User: A tyrosine stands out among the aliphatic side chains of a helix on this target, a response regulator from Mucilaginibacter. How do changes to a minibinder facing that site fare?

Target: MCNLFVLEDDLVQQYIIKANLAQFKVFQDISYYENGSPLVDYLHANKTNPDCLPDMMFVDLEMPGVNGWKVLDELNKLNNSLCKQIIVYIITTSISLGDRMRALKYDFVREFISKPVTKQTYIEISRDAEKMVSGSPELEAS

Starting binder: NSFSESEEKEIKRIIVMLFKKMEASGGDLDEDEAEAKLEQIFKDQGIKDPEFRKRVKKKFKKYYKQFKAVEQDQ

Advisor: All structures and effects here are computed, not measured. Each step changes the binder and is compared with the baseline, the best design so far.

User: In the binder's first helix, Ile15 rests on target Val12 and Lys20 on that tyrosine, Tyr15. Do Ile15 to Phe and Lys20 to Trp loosen the hold?

Advisor: Yes, the predicted hold is far weaker, with no reliable placement on the target. Two bulky rings may crowd the helix.

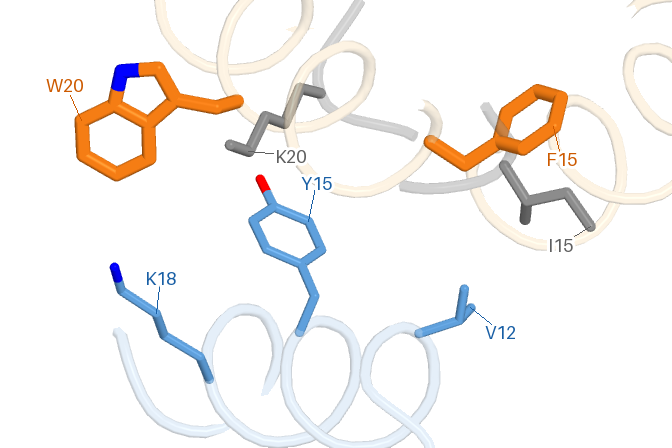
Ile15 to Phe and Lys20 to Trp near target Val12, Tyr15 and Lys18, with old side chains gray, new ones orange and target residues blue. Only one of the repeated predictions is pictured each time, with dashes for its possible hydrogen bonds; a bond that most other predictions lack is treated as absent in the text.

User: Binder Lys12 touches target Val12 and forms a salt bridge with Asp10, while binder Phe19 covers target Val12 and Tyr15. What comes of Lys12 to Ala with Phe19 to Arg?

Advisor: A large predicted reduction, leaving the complex uncertain. Losing the bridge or putting charge against a hydrophobic patch could be responsible.

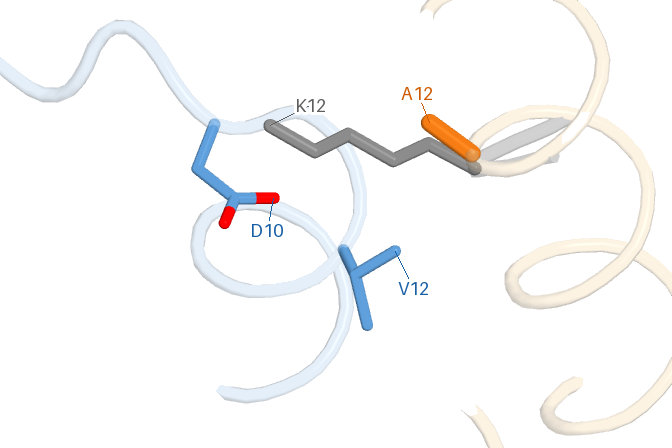
Lys12 to Ala, overlaid on the earlier pose, with target Asp10 and Val12.

User: Binder Gln66, in helix three, hydrogen-bonds to target Gln13; it and Ala69, in helix four, touch target Pro116. Should Gln66 to Asn with Ala69 to Thr raise or lower affinity?

Advisor: It is expected to lower it sharply, and no convincing pose emerges. The shorter amide may fall short of Gln13.

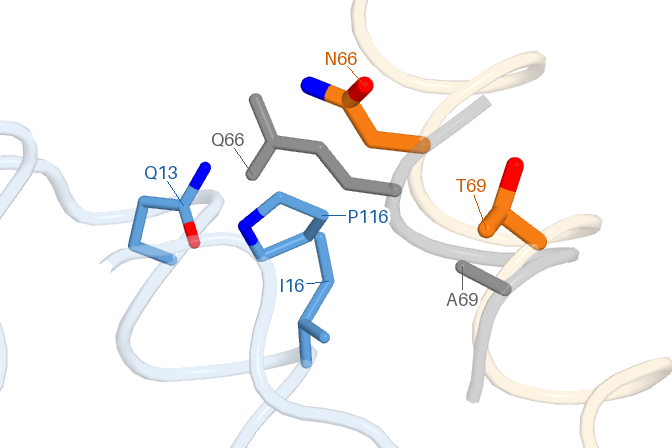
Gln66 to Asn and Ala69 to Thr with target Gln13, Ile16 and Pro116.

User: Binder Val16 nestles against target Leu11, Val12 and Tyr15. Does Val16 to Phe, with the bridging Lys12 to Met, weaken the grip?

Advisor: Yes, greatly, in the prediction, and the docking is unresolved. Phenylalanine may not fit, and methionine cannot pair with a charge.

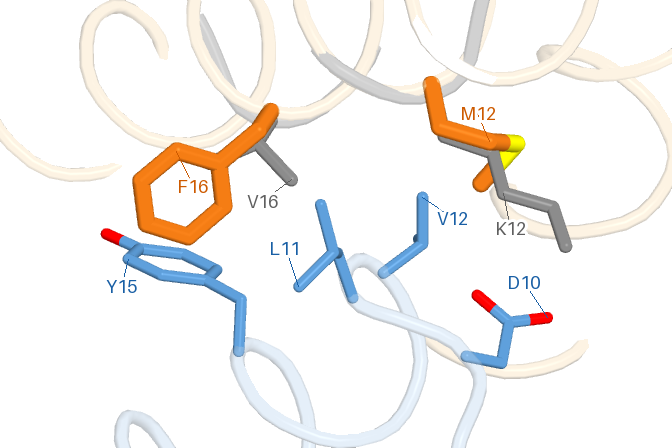
Val16 to Phe and Lys12 to Met, overlaid on the earlier pose, with target Asp10, Leu11, Val12 and Tyr15.

User: Binder Asp73, in helix four, pairs with target Lys119. What follows from Asp73 to Asn, Lys12 to Leu and Ile15 to Met?

Advisor: A steep computed drop, without a dependable pose. Removing salt bridges at both ends of the interface may be too costly.

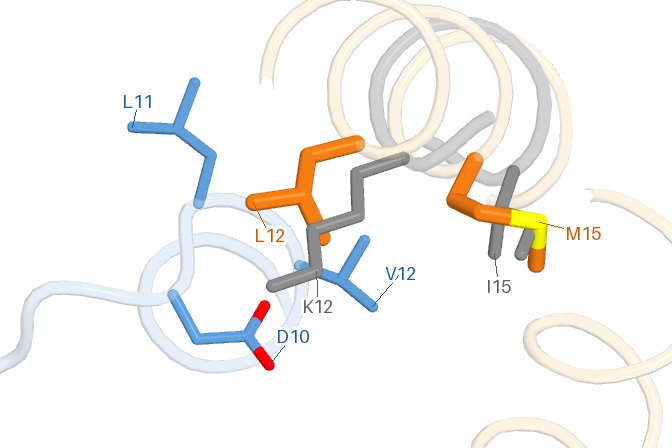
Lys12 to Leu and Ile15 to Met with target Asp10, Leu11 and Val12.

User: Binder Tyr63, in helix three, hydrogen-bonds to target Asp10 and touches Val12 and Gln13. Is Tyr63 to Phe with Lys20 to Glu favorable or unfavorable?

Advisor: It is predicted to be very unfavorable, with no settled binding mode. The missing hydroxyl or the reversed charge beside target Tyr15 could matter.

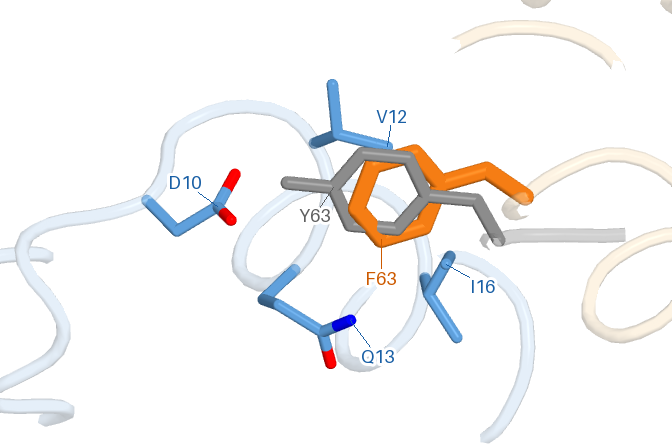
Tyr63 to Phe with target Asp10, Val12, Gln13 and Ile16.

User: Binder Glu23, in helix one, hydrogen-bonds to target Tyr15. Do Glu23 to Val and Tyr63 to Thr reduce the hold?

Advisor: Yes, the modelled hold falls a long way, and placement is uncertain. Giving up two hydrogen bonds together may contribute.

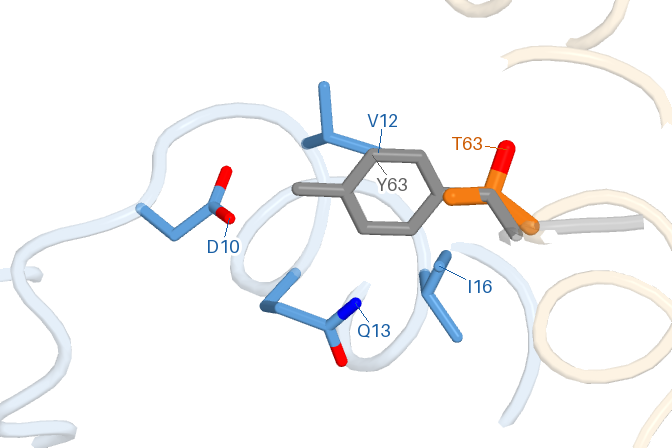
Tyr63 to Thr with target Asp10, Val12, Gln13 and Ile16.

User: Binder Lys12 still pairs with target Asp10, Ile15 meets target Val12, and Ala69 meets target Pro116. What results from Lys12 to Gln, Ile15 to Leu and Ala69 to Val?

Advisor: A predicted improvement, so this becomes the baseline. Gln12 hydrogen-bonds to the backbone of target Leu11, Leu15 keeps the Val12 contact, and Val69 only grazes Pro116. Binder Lys9 gains a salt bridge to target Glu34 and a hydrogen bond to the Asp9 backbone. These polar links plausibly outweigh the lost bridge, though no single change can be credited.

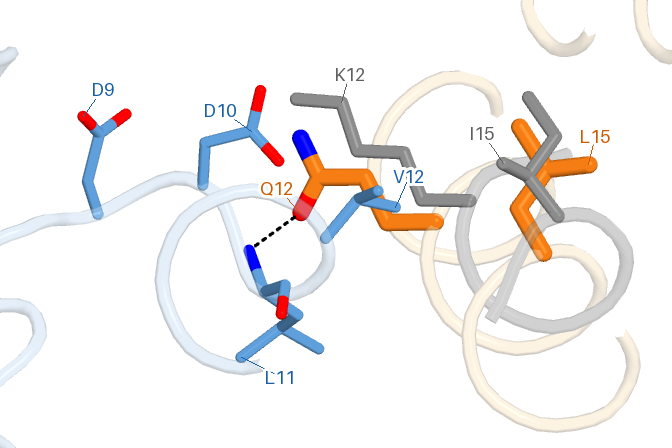
Lys12 to Gln and Ile15 to Leu with target Asp9, Asp10, Leu11 and Val12.

User: The binder's last residue, Gln74, brushes target Lys119. Would Gln74 to Asn with Tyr63 to Ile help or hurt?

Advisor: It is expected to hurt. Asn74 has no lasting contact, and Ile63 touches only target Val12. Binder Lys59 now pairs with target Asp10, but binder Glu8 also approaches that acid, possibly repelling it.

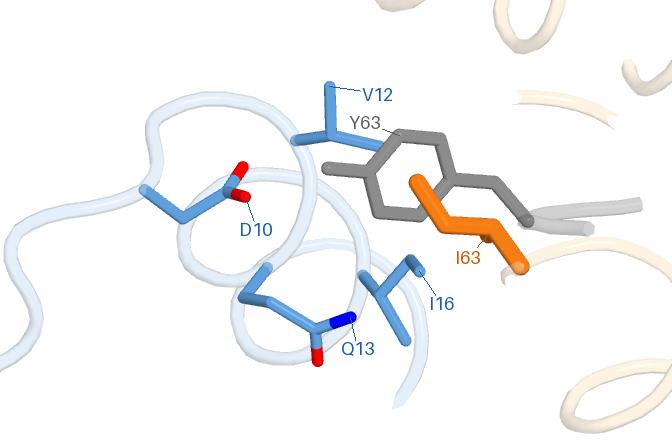
Tyr63 to Ile with target Asp10, Val12, Gln13 and Ile16.

User: Binder Lys20 and Glu23 both meet target Tyr15. Do Lys20 to Tyr, Glu23 to Gln and Tyr63 to Arg weaken binding?

Advisor: Yes, predicted binding is much weaker, with no trustworthy pose. Disturbing the contacts around target Tyr15 and Asp10 at once may be too much.

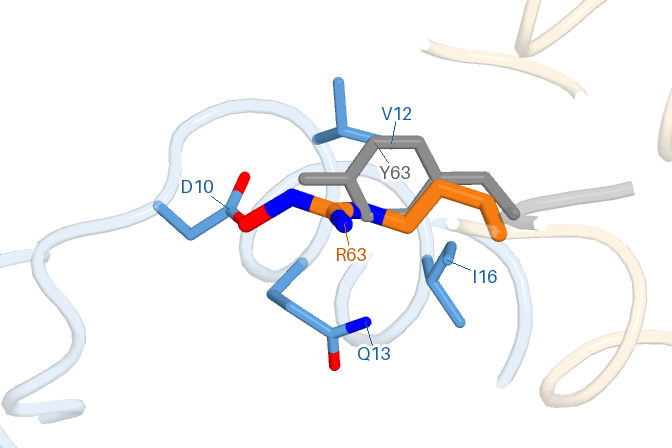
Tyr63 to Arg with target Asp10, Val12, Gln13 and Ile16.

User: What about Gln12 to Met with Tyr63 to Met, replacing the hydrogen-bond partners of target Leu11 and Asp10?

Advisor: A large computed loss, and the binder finds no clear position. Methionine probably replaces neither bond.

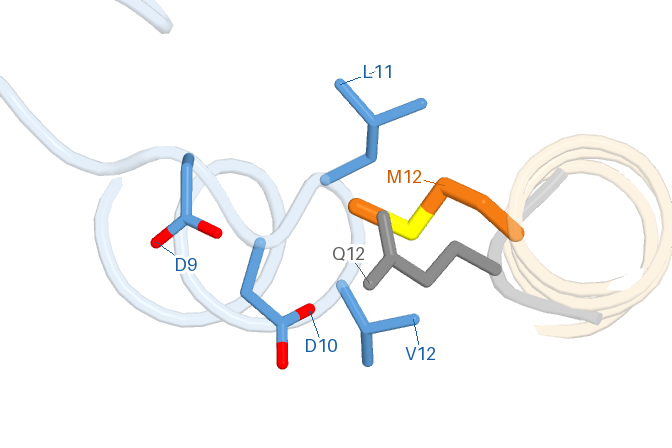
Gln12 to Met, overlaid on the earlier pose, with target Asp9, Asp10, Leu11 and Val12.

User: Binder Asp49 lies in a loop without stable target contact. Is Asp49 to Ser with Tyr63 to Ser affinity-enhancing or affinity-reducing?

Advisor: It is expected to be enhancing, and both changes carry forward. Ser49 stays off the interface, while Ser63 skims target Val12, Gln13 and Ile16. Binder Lys59 pairs with target Asp10 and lies against Val12, perhaps using the vacated space, although binder Glu8 again nears Asp10. The same bridge appears with Ile63, so it cannot alone explain the gain.

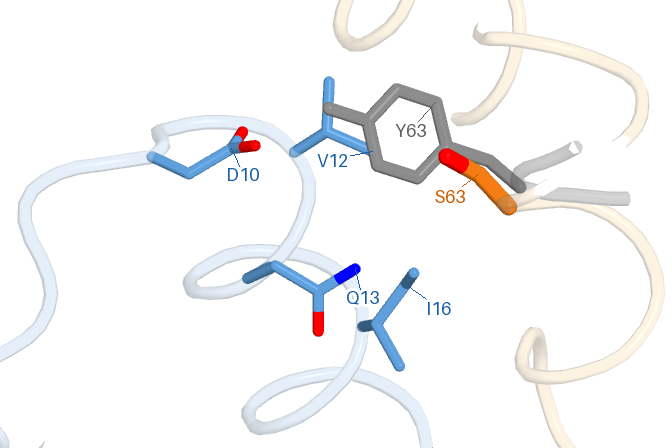
Tyr63 to Ser with target Asp10, Val12, Gln13 and Ile16.

User: Binder Glu5, in helix one, makes no regular contact, and Gln72, in helix four, grazes target Gln23. Do Glu5 to Met and Gln72 to Phe loosen the hold?

Advisor: No, the predicted hold is about the same, and the baseline stays. Neither new side chain engages the target, which likely explains it.

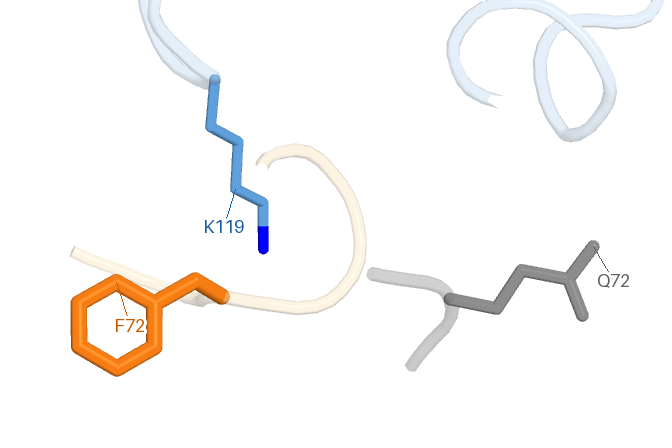
Gln72 to Phe near target Lys119, with the old binder overlaid on the new pose.

User: Binder Leu15 rests on target Val12. What comes of returning Leu15 to Ile, alongside Gln72 to Glu?

Advisor: A predicted improvement, giving a new baseline. Ile15 still touches Val12, and Glu72 has no consistent partner. Binder Lys9 now lies against target Leu11 and binder Glu8 leaves target Asp10, though binder Lys68 loses a backbone hydrogen bond with target Asn20. Reduced repulsion may help, but the changed residues' own contacts explain little.

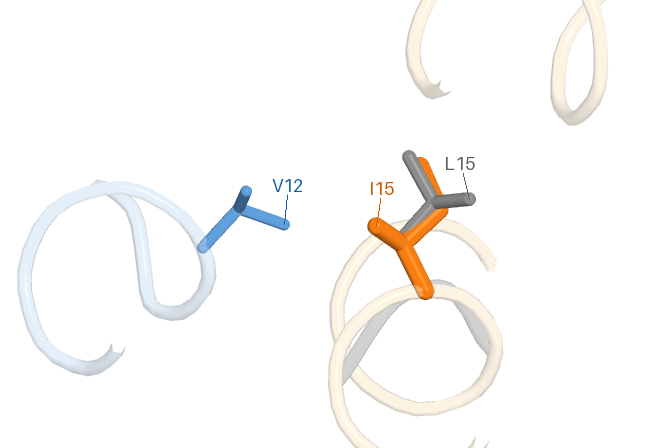
Leu15 to Ile with target Val12.

User: Binder Glu23 bonds to target Tyr15, Gln66 to target Gln13 and Asn20, and Asp73 to target Lys119. Should Glu23 to Tyr, Gln66 to Glu and Asp73 to Pro raise or lower affinity?

Advisor: They are expected to lower it. Tyr23 only brushes target Tyr15 and Ala22, Glu66 keeps Gln13 but loses the backbone-mediated bond with Asn20, and Pro73 gives up Lys119. These lost bonds probably add up, and proline may distort the helix.

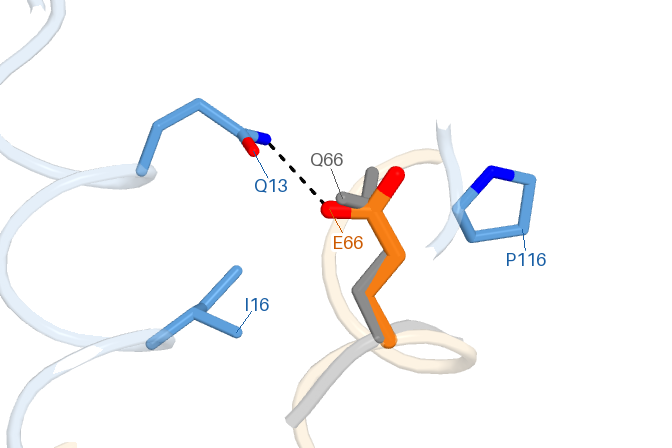
Gln66 to Glu with target Gln13, Ile16 and Pro116.

User: Binder Glu10 and Arg55, in helices one and three, have no steady target partners. Do Glu10 to Tyr and Arg55 to Phe weaken the grip?

Advisor: Yes, the modelled grip is far weaker. Neither ring engages the target, and binder Lys59 slips off target Val12. The contacts hardly explain so large a drop.

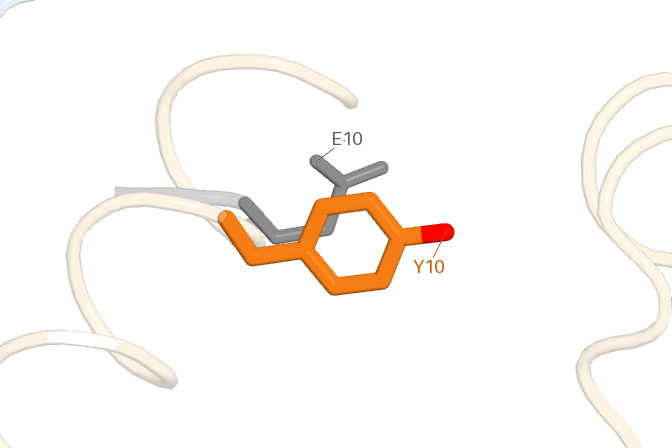
Glu10 to Tyr, with no target residue close enough to draw.

User: Binder Phe67, in a loop, lies against target Tyr15 and Ala19. What results from Phe67 to Leu with Glu23 to Val?

Advisor: No meaningful predicted shift, so the baseline stands. Val23 loses the hydrogen bond to Tyr15, and Leu67 just skims target Ile16 and Ala19. Those original contacts seem dispensable here.

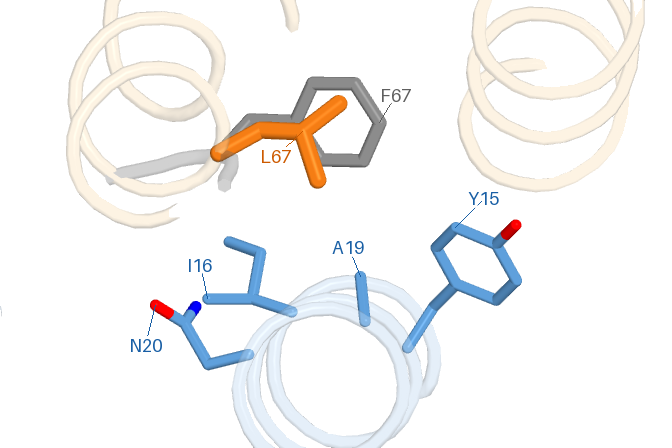
Phe67 to Leu with target Tyr15, Ile16, Ala19 and Asn20.

User: Which design is best overall?

Advisor: The one carrying Lys12 to Gln, Asp49 to Ser, Tyr63 to Ser, Ala69 to Val and Gln72 to Glu. It is predicted to bind far better than the start, with a confidently modelled interface.

Final binder: NSFSESEEKEIQRIIVMLFKKMEASGGDLDEDEAEAKLEQIFKDQGIKSPEFRKRVKKKFKKSYKQFKVVEEDQ

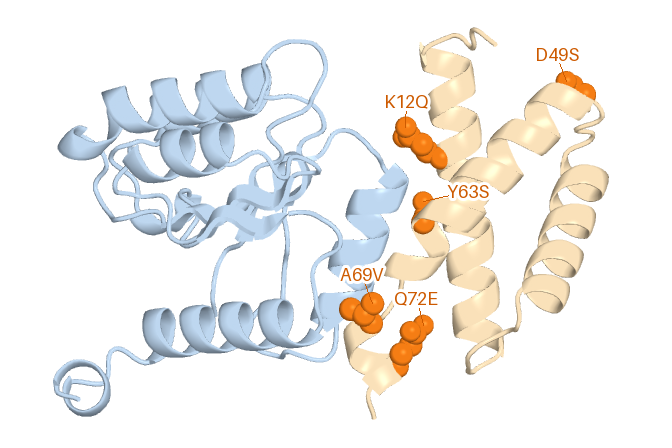
The final complex, with the target pale blue, the binder pale orange and side chains differing from the start as orange spheres.

User: What does this target want from a binder?

Advisor: The predictions favor hydrophobic cover over target Leu11, Val12, Tyr15 and Ile16, from compact binder Ile15 and Val16 and aromatic Phe19. Beside it, they favor binder Lys9 and Lys59 facing target Glu34 and Asp10, Gln12 bonding to the target backbone, and a small serine at 63. Further along, binder Gln66 reaches target Gln13, Val69 and Val70 meet target Asn20 and Tyr122, and Asp73 meets target Lys119.

They disfavor combinations with bulky rings at binder positions 15, 16 or 20, nonpolar residues at 12, proline at 73, or aromatics at 10 and 55. Since every step combines changes, each preference remains an inference.